# Shaping a nanobody against a DUF4440 protein

A histidine set among hydrophobic side chains marks this site on the target, a DUF4440 domain-containing protein from Bacillales. All structures and outcomes here come from comparing computed models, not from measurement.

Target sequence: MNSESSLKEHLCHLEEKLLKPEIRSSQTELNNLLADNFFEIGSSGKMLYKENGIGEKGIGLVEMTLSDFEIHPLSEDIVLTTYRIFDEIKNQHSLRSSIWKLKNDRWQMSFHQGTKTSDSQ

Starting nanobody: EVQLLESGGGEVQPGGSLRLSCAASGSTFSDYDMSWYRQAPGKQREWVSTILSDGNTNYAESVKGRFTISRDNAKNTLYLQMSSLRAEDTAVYYCARYEDPDGDGPLSYQYWGQGTLVTVKP

The predicted pose of the binder on its target:
Amino acid sequence: MNSESSLKEHLCHLEEKLLKPEIRSSQTELNNLLADNFFEIGSSGKMLYKENGIGEKGIGLVEMTLSDFEIHPLSEDIVLTTYRIFDEIKNQHSLRSSIWKLKNDRWQMSFHQGTKTSDSQ
Amino acid sequence: EVQLLESGGGEVQPGGSLRLSCAASGSTFSDYDMSWYRQAPGKQREWVSTILSDGNTNYAESVKGRFTISRDNAKNTLYLQMSSLRAEDTAVYYCARYEDPDGDGPLSYQYWGQGTLVTVKP
């Protein structure tokens, strides 16, 4: 992939993989997608760290629909992604941002934060 | 750390009813959204129903109209009233809660119990 449109499709695909049950139930797949130093800020204000461990059964399940995906390149190797999530289980919308870094020919998420919002755009 | 303990499973005839309970330990039960999941033999765990901390509920299409989720915050207990049971409802039922009340990040840790078996006879 060697254009911004191709990079956008690739990173959108990676974001969508993190929502899939087979990915979220696999420690190996999660370790491939999340940087070793990955962390996120929960909407409760708590810091959540990958270094606390991902169990052999992975992490919890979600039912989420991703839309309005955009990329914002910050450098050759660093991209900010922004998008909307609709949580099907909770009937709730949020706007999301993630930092992806290219390291050793692999894109990995190093940061995530979401903010709840209304269903209006 | 929270501990979740499901109970109320058993064998039932098609068309029958069961009420599952989930006792939660730890403080702040009322702050959390709570869910039921189920896992049939040889299948992946699937979502059944969720009740939010504000009392709003949601259901998977396959159980809508037959199952009712509820909570008693004074007793730290989650319930699932199941009616019109079918053979395809046979599964181990788990209650679940995220580590964070909002649980909405891509790295969402869940606590869940050991499960209670529901068998609907053919």

Numbering runs sequentially along each chain, without an antibody scheme. Substitutions are always in the binder, and each step starts from the best design so far, which changes only when a variant improves on it.

## Step 1: p.Asp100Glu

Asp100, in the binder's CDR3 loop, hydrogen-bonds to target Ser44. With glutamate as the only difference, would predicted binding stay the same?

Result: Yes, about the same. Glu100 keeps the bond and reaches target Leu48, apparently adding little.

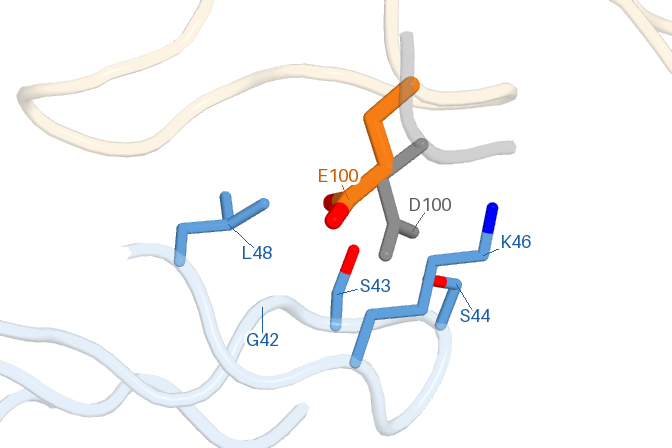
p.Asp100Glu, old side chain gray and new orange, with target Ser44 and Leu48 in blue. In every panel, a dashed line is a polar contact in that particular model; a bond that most other predictions lack is treated as absent in the text.

## Step 2: p.Ser108Ile

CDR3 Ser108 pairs backbone to backbone with target Gly60. Should isoleucine count as a predicted gain?

Result: Yes, and it is carried forward. The bond persists, and binder Trp47 now meets target Glu63. Isoleucine's branching may steady the backbone, though its own contacts offer no explanation.

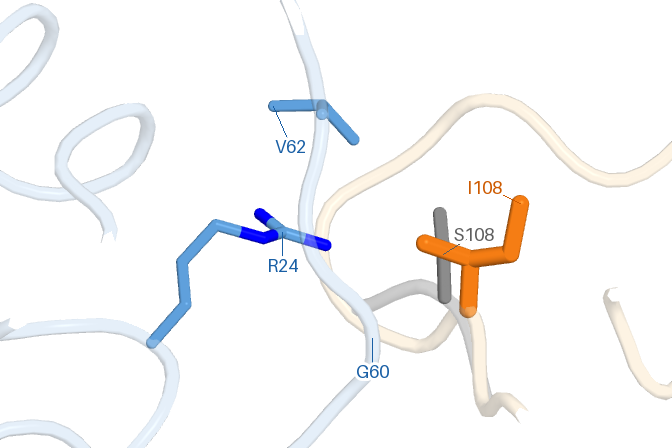
p.Ser108Ile beside target Arg24, Gly60 and Val62.

## Step 3: p.Ile108Glu

Ile108 holds that backbone bond to target Gly60. Which way does glutamate move predicted binding?

Result: Downward. Glu108 adds a salt bridge to target Lys90, but binder Tyr98 loses its bond to target Leu61. Stripping water from the charge may cost more than the bridge returns.

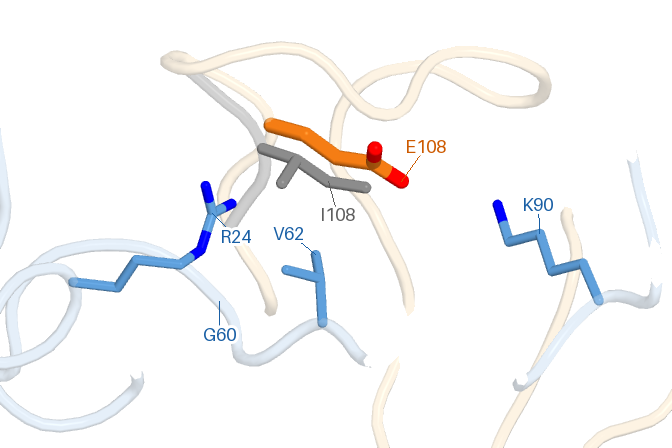
p.Ile108Glu beside target Gly60 and Lys90.

## Step 4: p.Leu107Ile + p.Gln110Thr

In CDR3, Leu107 lies against target Phe38, Glu40 and Leu48 through Lys50, while Gln110 rests on target Gly60 and bonds to Leu61's backbone. Is the pair predicted to be beneficial, detrimental or neutral?

Result: Strongly detrimental. Ile107 shifts toward target Leu34 and His112, losing a backbone bond to Glu40, and Thr110 seems too short to reach Leu61. Either could be responsible.

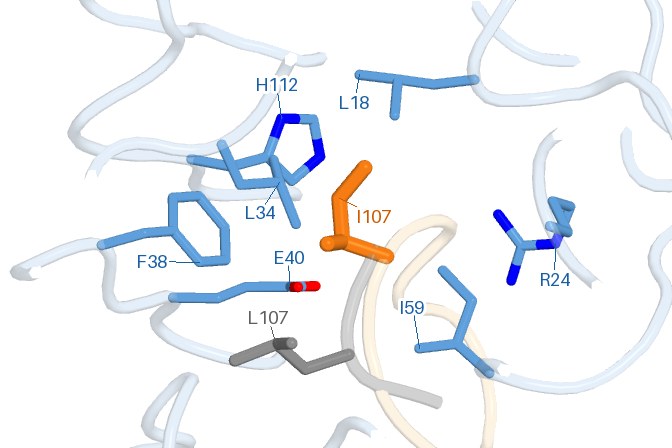
p.Leu107Ile among target Leu34, Phe38 and His112.

## Step 5: p.Gln110Ala

Gln110 spans the gap to target Gly60 and Leu61. Is the alanine variant predicted to bind more strongly?

Result: No, far more weakly. Ala110 only grazes target Gly60 and has no amide to bond with, suggesting that glutamine's reach and polar tip matter.

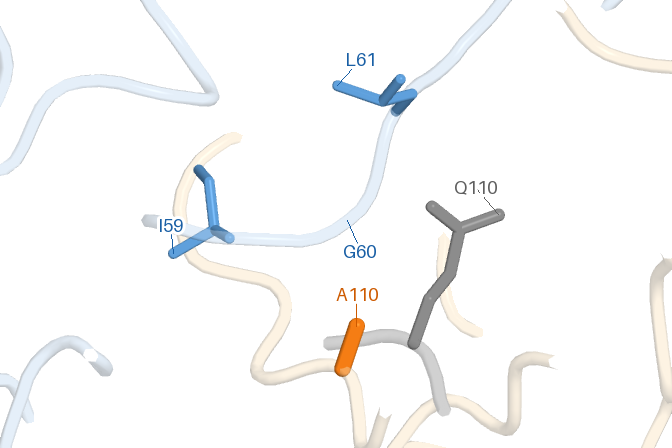
p.Gln110Ala beside target Ile59, Gly60 and Leu61.

## Step 6: p.Leu107Gln + p.Tyr109Gln

Leu107 covers the target patch around Phe38, and CDR3 Tyr109 touches target Ile59 and bonds to Gly53's backbone. How does predicted affinity respond to glutamine at both?

Result: It falls sharply, and the binder shifts. Gln107 retains target Phe38 and Lys50 and bonds to Tyr49's backbone, while Gln109 makes little contact. Lost hydrophobic packing is a plausible cause.

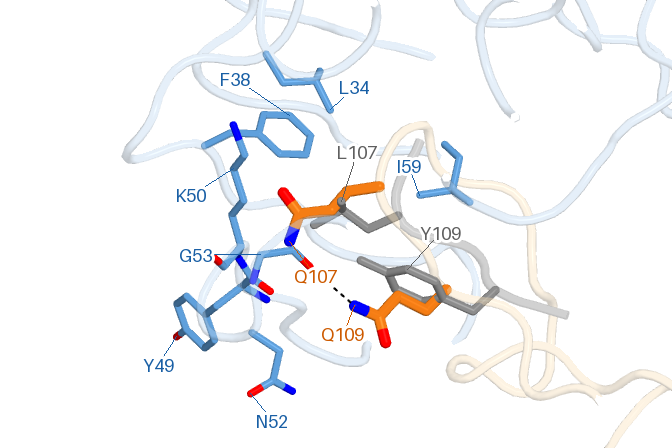
p.Leu107Gln + p.Tyr109Gln near target Phe38, Tyr49 and Gly53.

## Step 7: p.Gly105Pro + p.Pro106Leu

Both CDR3 residues bond through their backbones to target Arg24, and Pro106 contacts target Phe38 and His112. Would predicted binding stay the same with only these changes?

Result: Yes, roughly. Pro105 meets target Glu40 and Leu48, and Leu106 adds target Leu18 and Leu34. Losing binder Asp102's salt bridge to target Lys116 may offset this packing.

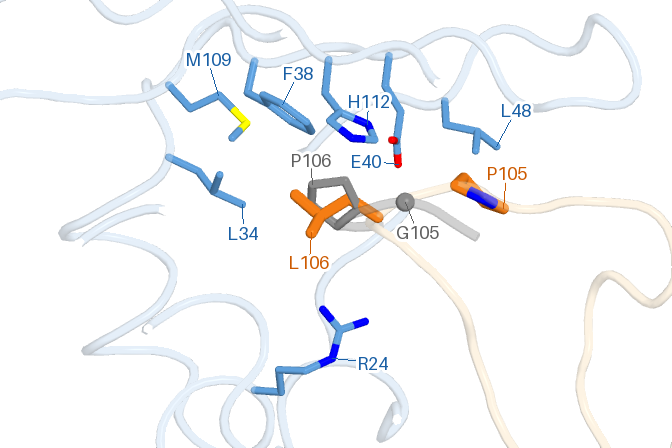
p.Gly105Pro + p.Pro106Leu near target Leu34, Phe38 and Glu40.

## Step 8: p.Thr50Ile + p.Asn58Ser + p.Asp100Gly

In CDR2, Thr50 touches target Ile89 and Asn58 bonds to its backbone. Binder Asp100 now pairs with target Lys46. Is this variant a predicted gain?

Result: No, a large loss. Ile50 adds contact with target Lys90, but Ser58 loses the hydrogen bond and Gly100 the salt bridge. Those polar losses probably outweigh the packing.

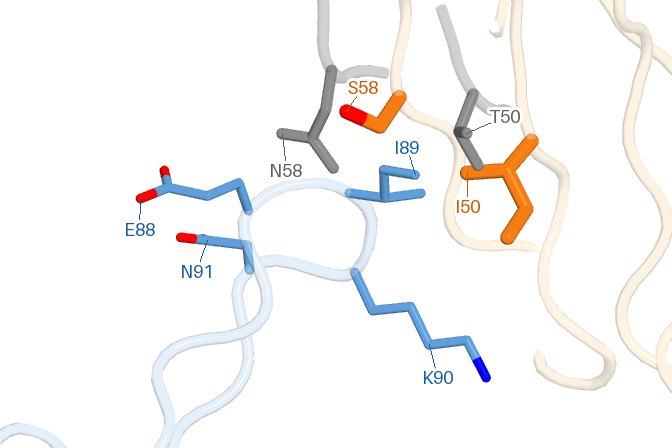
p.Thr50Ile + p.Asn58Ser beside target Ile89 and Lys90.

## Step 9: p.Tyr98Arg + p.Glu99Arg + p.Pro106Trp

In CDR3, Tyr98 contacts target Leu61 and Lys90, Glu99 has no steady partner, and Pro106 sits against target Phe38 and His112. Which way does predicted binding move?

Result: Upward, and all three are kept. Trp106 enters a target pocket lined by Leu19, Met64, Tyr83, Ile85 and Met109, and hydrogen-bonds to His112. The arginines make little or no contact, so pocket filling is plausible as the cause, though not isolated.

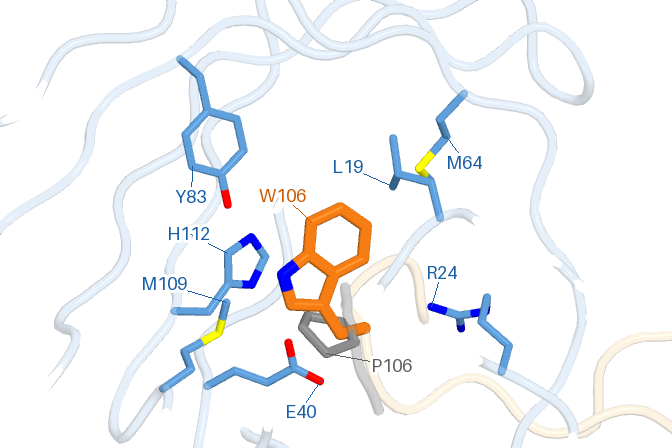
p.Pro106Trp among target Leu19, Met64, Tyr83 and His112.

## Step 10: p.Gly105Tyr

Gly105 now only brushes target Glu40. Is the tyrosine variant expected to bind more strongly?

Result: No, it appears comparable and is set aside. Tyr105 lies on target Glu40, Gly42 and Leu48, outside the pocket, where a ring seems to add little.

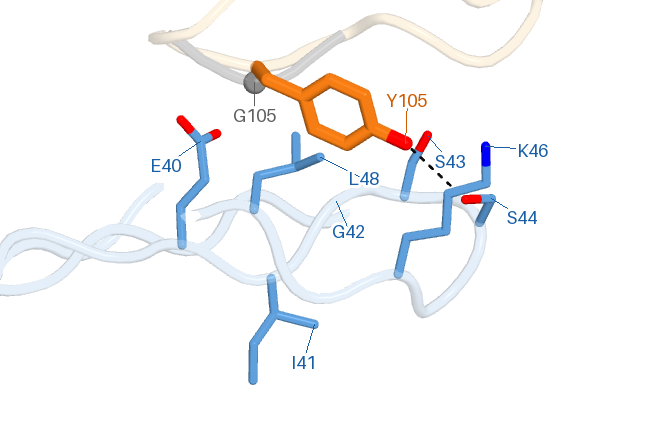
p.Gly105Tyr beside target Glu40, Gly42 and Leu48.

## Step 11: p.Arg98Asn + p.Pro101Ser

In CDR3, Arg98 skims target Leu61 and Ile89, and Pro101 skims target Lys90. What happens to predicted affinity?

Result: It holds steady. Neither replacement finds a lasting partner, and the old contacts are probably too light to be missed.

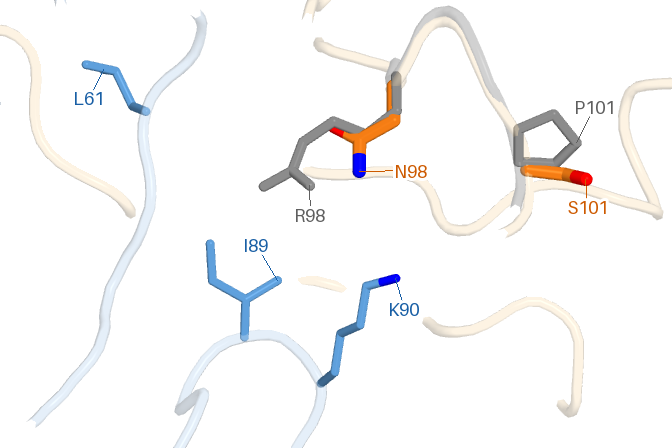
p.Arg98Asn + p.Pro101Ser near target Leu61, Ile89 and Lys90.

## Step 12: p.Thr50Leu + p.Leu107Gly + p.Ile108Trp

Thr50 touches target Ile89, Leu107 covers target Phe38, and Ile108 bonds to target Gly60. Would predicted binding be unchanged after replacing all three?

Result: No, it would drop steeply. The binder cannot be placed reliably, so its contacts are unknown. Removing leucine's side chain while adding bulk next door may disrupt the loop.

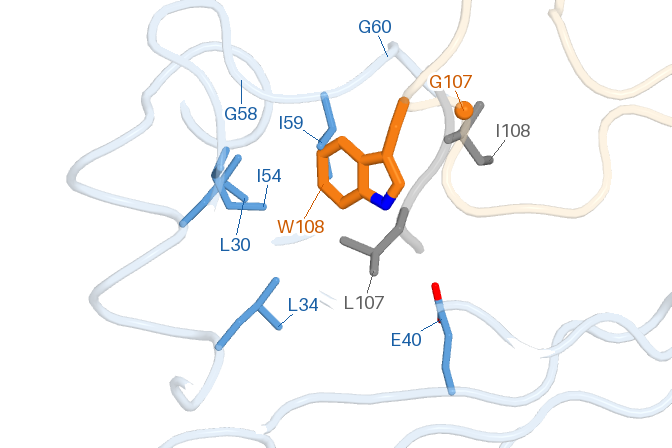
p.Leu107Gly + p.Ile108Trp laid onto the earlier design's pose, near target Glu40, Ile59 and Gly60.

## Step 13: p.Gly105Arg + p.Trp106Pro + p.Leu107Tyr

Gly105 grazes target Glu40, Trp106 fills the pocket, and Leu107 covers the neighbouring patch. Does this variant gain predicted binding?

Result: No, it loses heavily, and no dependable binding arrangement emerges. Losing the pocket's ring may contribute, but the three effects cannot be separated.

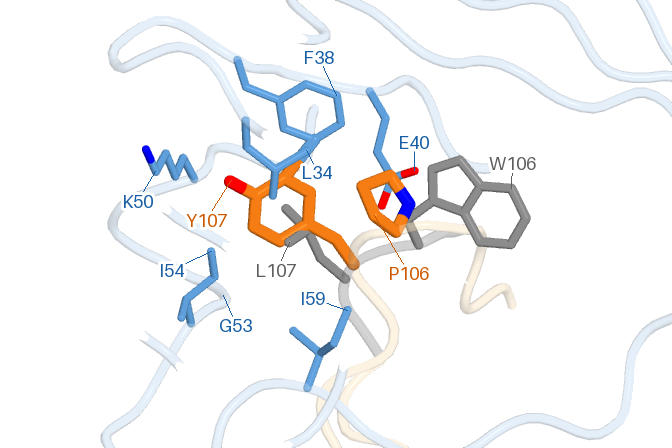
p.Trp106Pro + p.Leu107Tyr with target Phe38, Glu40 and Ile59.

## Step 14: p.Arg98Tyr + p.Asp100Leu + p.Gln110Gly

Arg98 makes only glancing contact, Asp100 pairs with target Lys46, and Gln110 bonds to target Leu61. Which label fits the prediction: beneficial, detrimental or neutral?

Result: Detrimental, by a wide margin. Tyr98 regains its bond to target Leu61, apparently too little to replace the salt bridge and hydrogen bond that Leu100 and Gly110 give up.

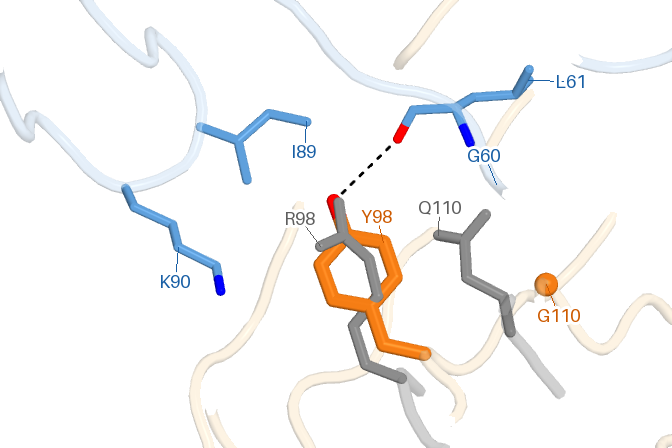
p.Arg98Tyr + p.Gln110Gly beside target Gly60 and Leu61.

## Step 15: p.Gly105Ser + p.Trp106Phe

Gly105 sits loosely by target Glu40, while Trp106 reaches target Met64 and Tyr83. Is stronger binding predicted?

Result: No, much weaker. Phe106 settles on target Leu18, Leu34, Phe38 and His112, and Ser105 makes only faint contacts. Neither fills the pocket, which likely explains the loss.

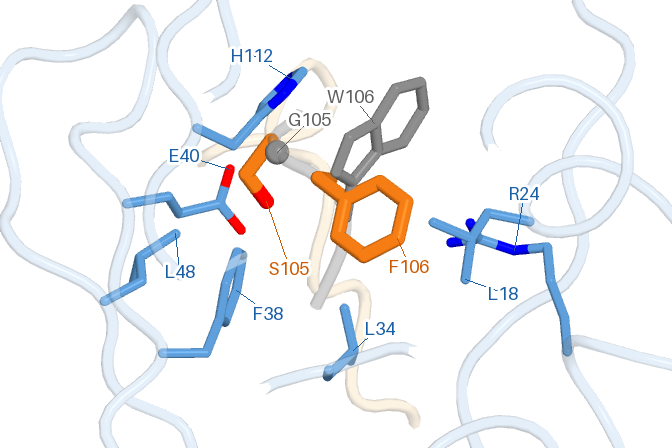
p.Gly105Ser + p.Trp106Phe near target Leu18, Phe38 and His112.

## Step 16: p.Ile108Leu + p.Tyr109Ser + p.Gln110Arg

Ile108, Tyr109 and Gln110 engage target Gly60, Ile59 and Leu61, respectively. How does modelled affinity respond?

Result: It falls a long way. Arg110 still bonds to target Leu61, but Leu108 loses the backbone pairing and Ser109 scarcely reaches target Ile59, suggesting that this stretch loosens.

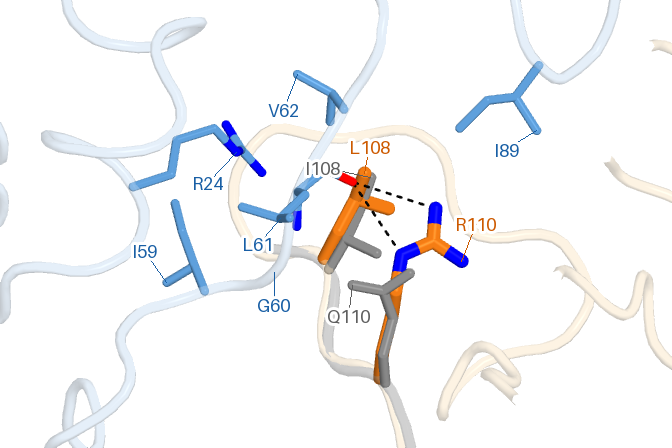
p.Ile108Leu + p.Gln110Arg along target Ile59, Gly60 and Leu61.

## Step 17: p.Gly105Tyr + p.Trp106Leu

Gly105 hardly engages target Glu40, and Trp106 occupies the pocket. With only these differences, would predicted binding remain the same?

Result: No, it would increase, and both are kept. Tyr105 takes over the pocket, contacting target Leu19, Met64, Ile85, Arg96 and His112 and hydrogen-bonding to Tyr83. Leu106 covers target Leu18, Phe38, Ile59 and Met109. Since Tyr105 alone is neutral, the smaller leucine probably makes room for it. Binder Arg99 and Asp104 also gain salt bridges to target Glu51 and Arg96.

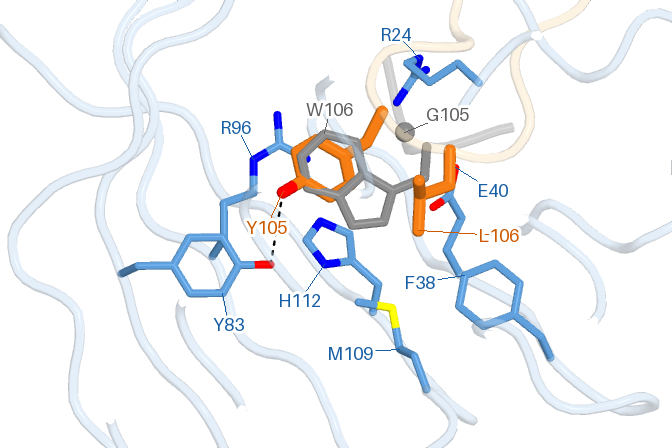
p.Gly105Tyr + p.Trp106Leu among target Phe38, Tyr83, Arg96 and His112.

## Step 18: p.Arg99Tyr

Arg99 pairs with target Glu51. Should tyrosine be considered a predicted gain?

Result: No, it loses binding. Tyr99 finds no steady partner, suggesting that the charge pair is useful.

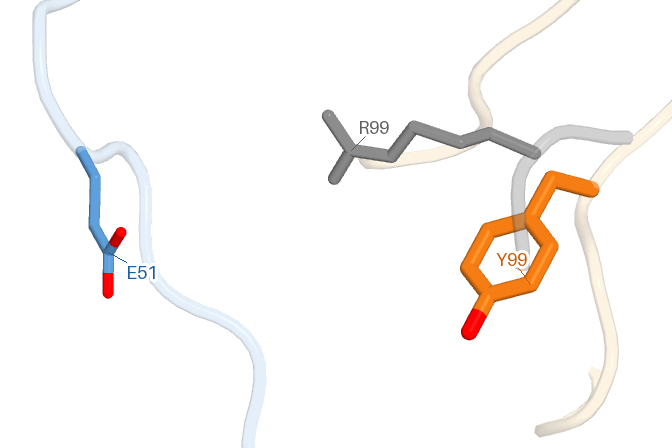
p.Arg99Tyr near target Glu51.

## What the target wants

The best design comes from step 17 and is predicted to bind far better than the start. It carries p.Tyr98Arg + p.Glu99Arg + p.Gly105Tyr + p.Pro106Leu + p.Ser108Ile.

Final sequence: EVQLLESGGGEVQPGGSLRLSCAASGSTFSDYDMSWYRQAPGKQREWVSTILSDGNTNYAESVKGRFTISRDNAKNTLYLQMSSLRAEDTAVYYCARRRDPDGDYLLIYQYWGQGTLVTVKP

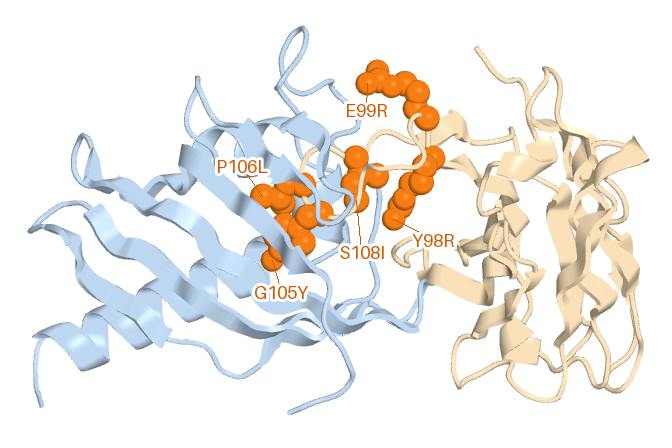
The final complex, target pale blue and binder pale orange, with side chains that differ from the start as orange spheres.

The predictions favor a hydrogen-bonding aromatic ring in the target pocket around Met64, Tyr83 and His112. Binder Trp106 can supply it, but Tyr105 with Leu106 on the adjoining hydrophobic surface does better. They also favor Ile108 along target Gly60, Gln110 reaching the backbone of target Leu61, and a positive Arg99 opposite target Glu51. Leu107 appears worth keeping, although it is never changed alone. Binder framework aromatics Tyr37, Trp47 and Trp112 complete the modelled interface around target Leu61 and Ile89.

The predictions argue against vacating the pocket, shortening Gln110 or putting glutamate at binder position 108. Extra packing around target Leu48 brings no evident gain.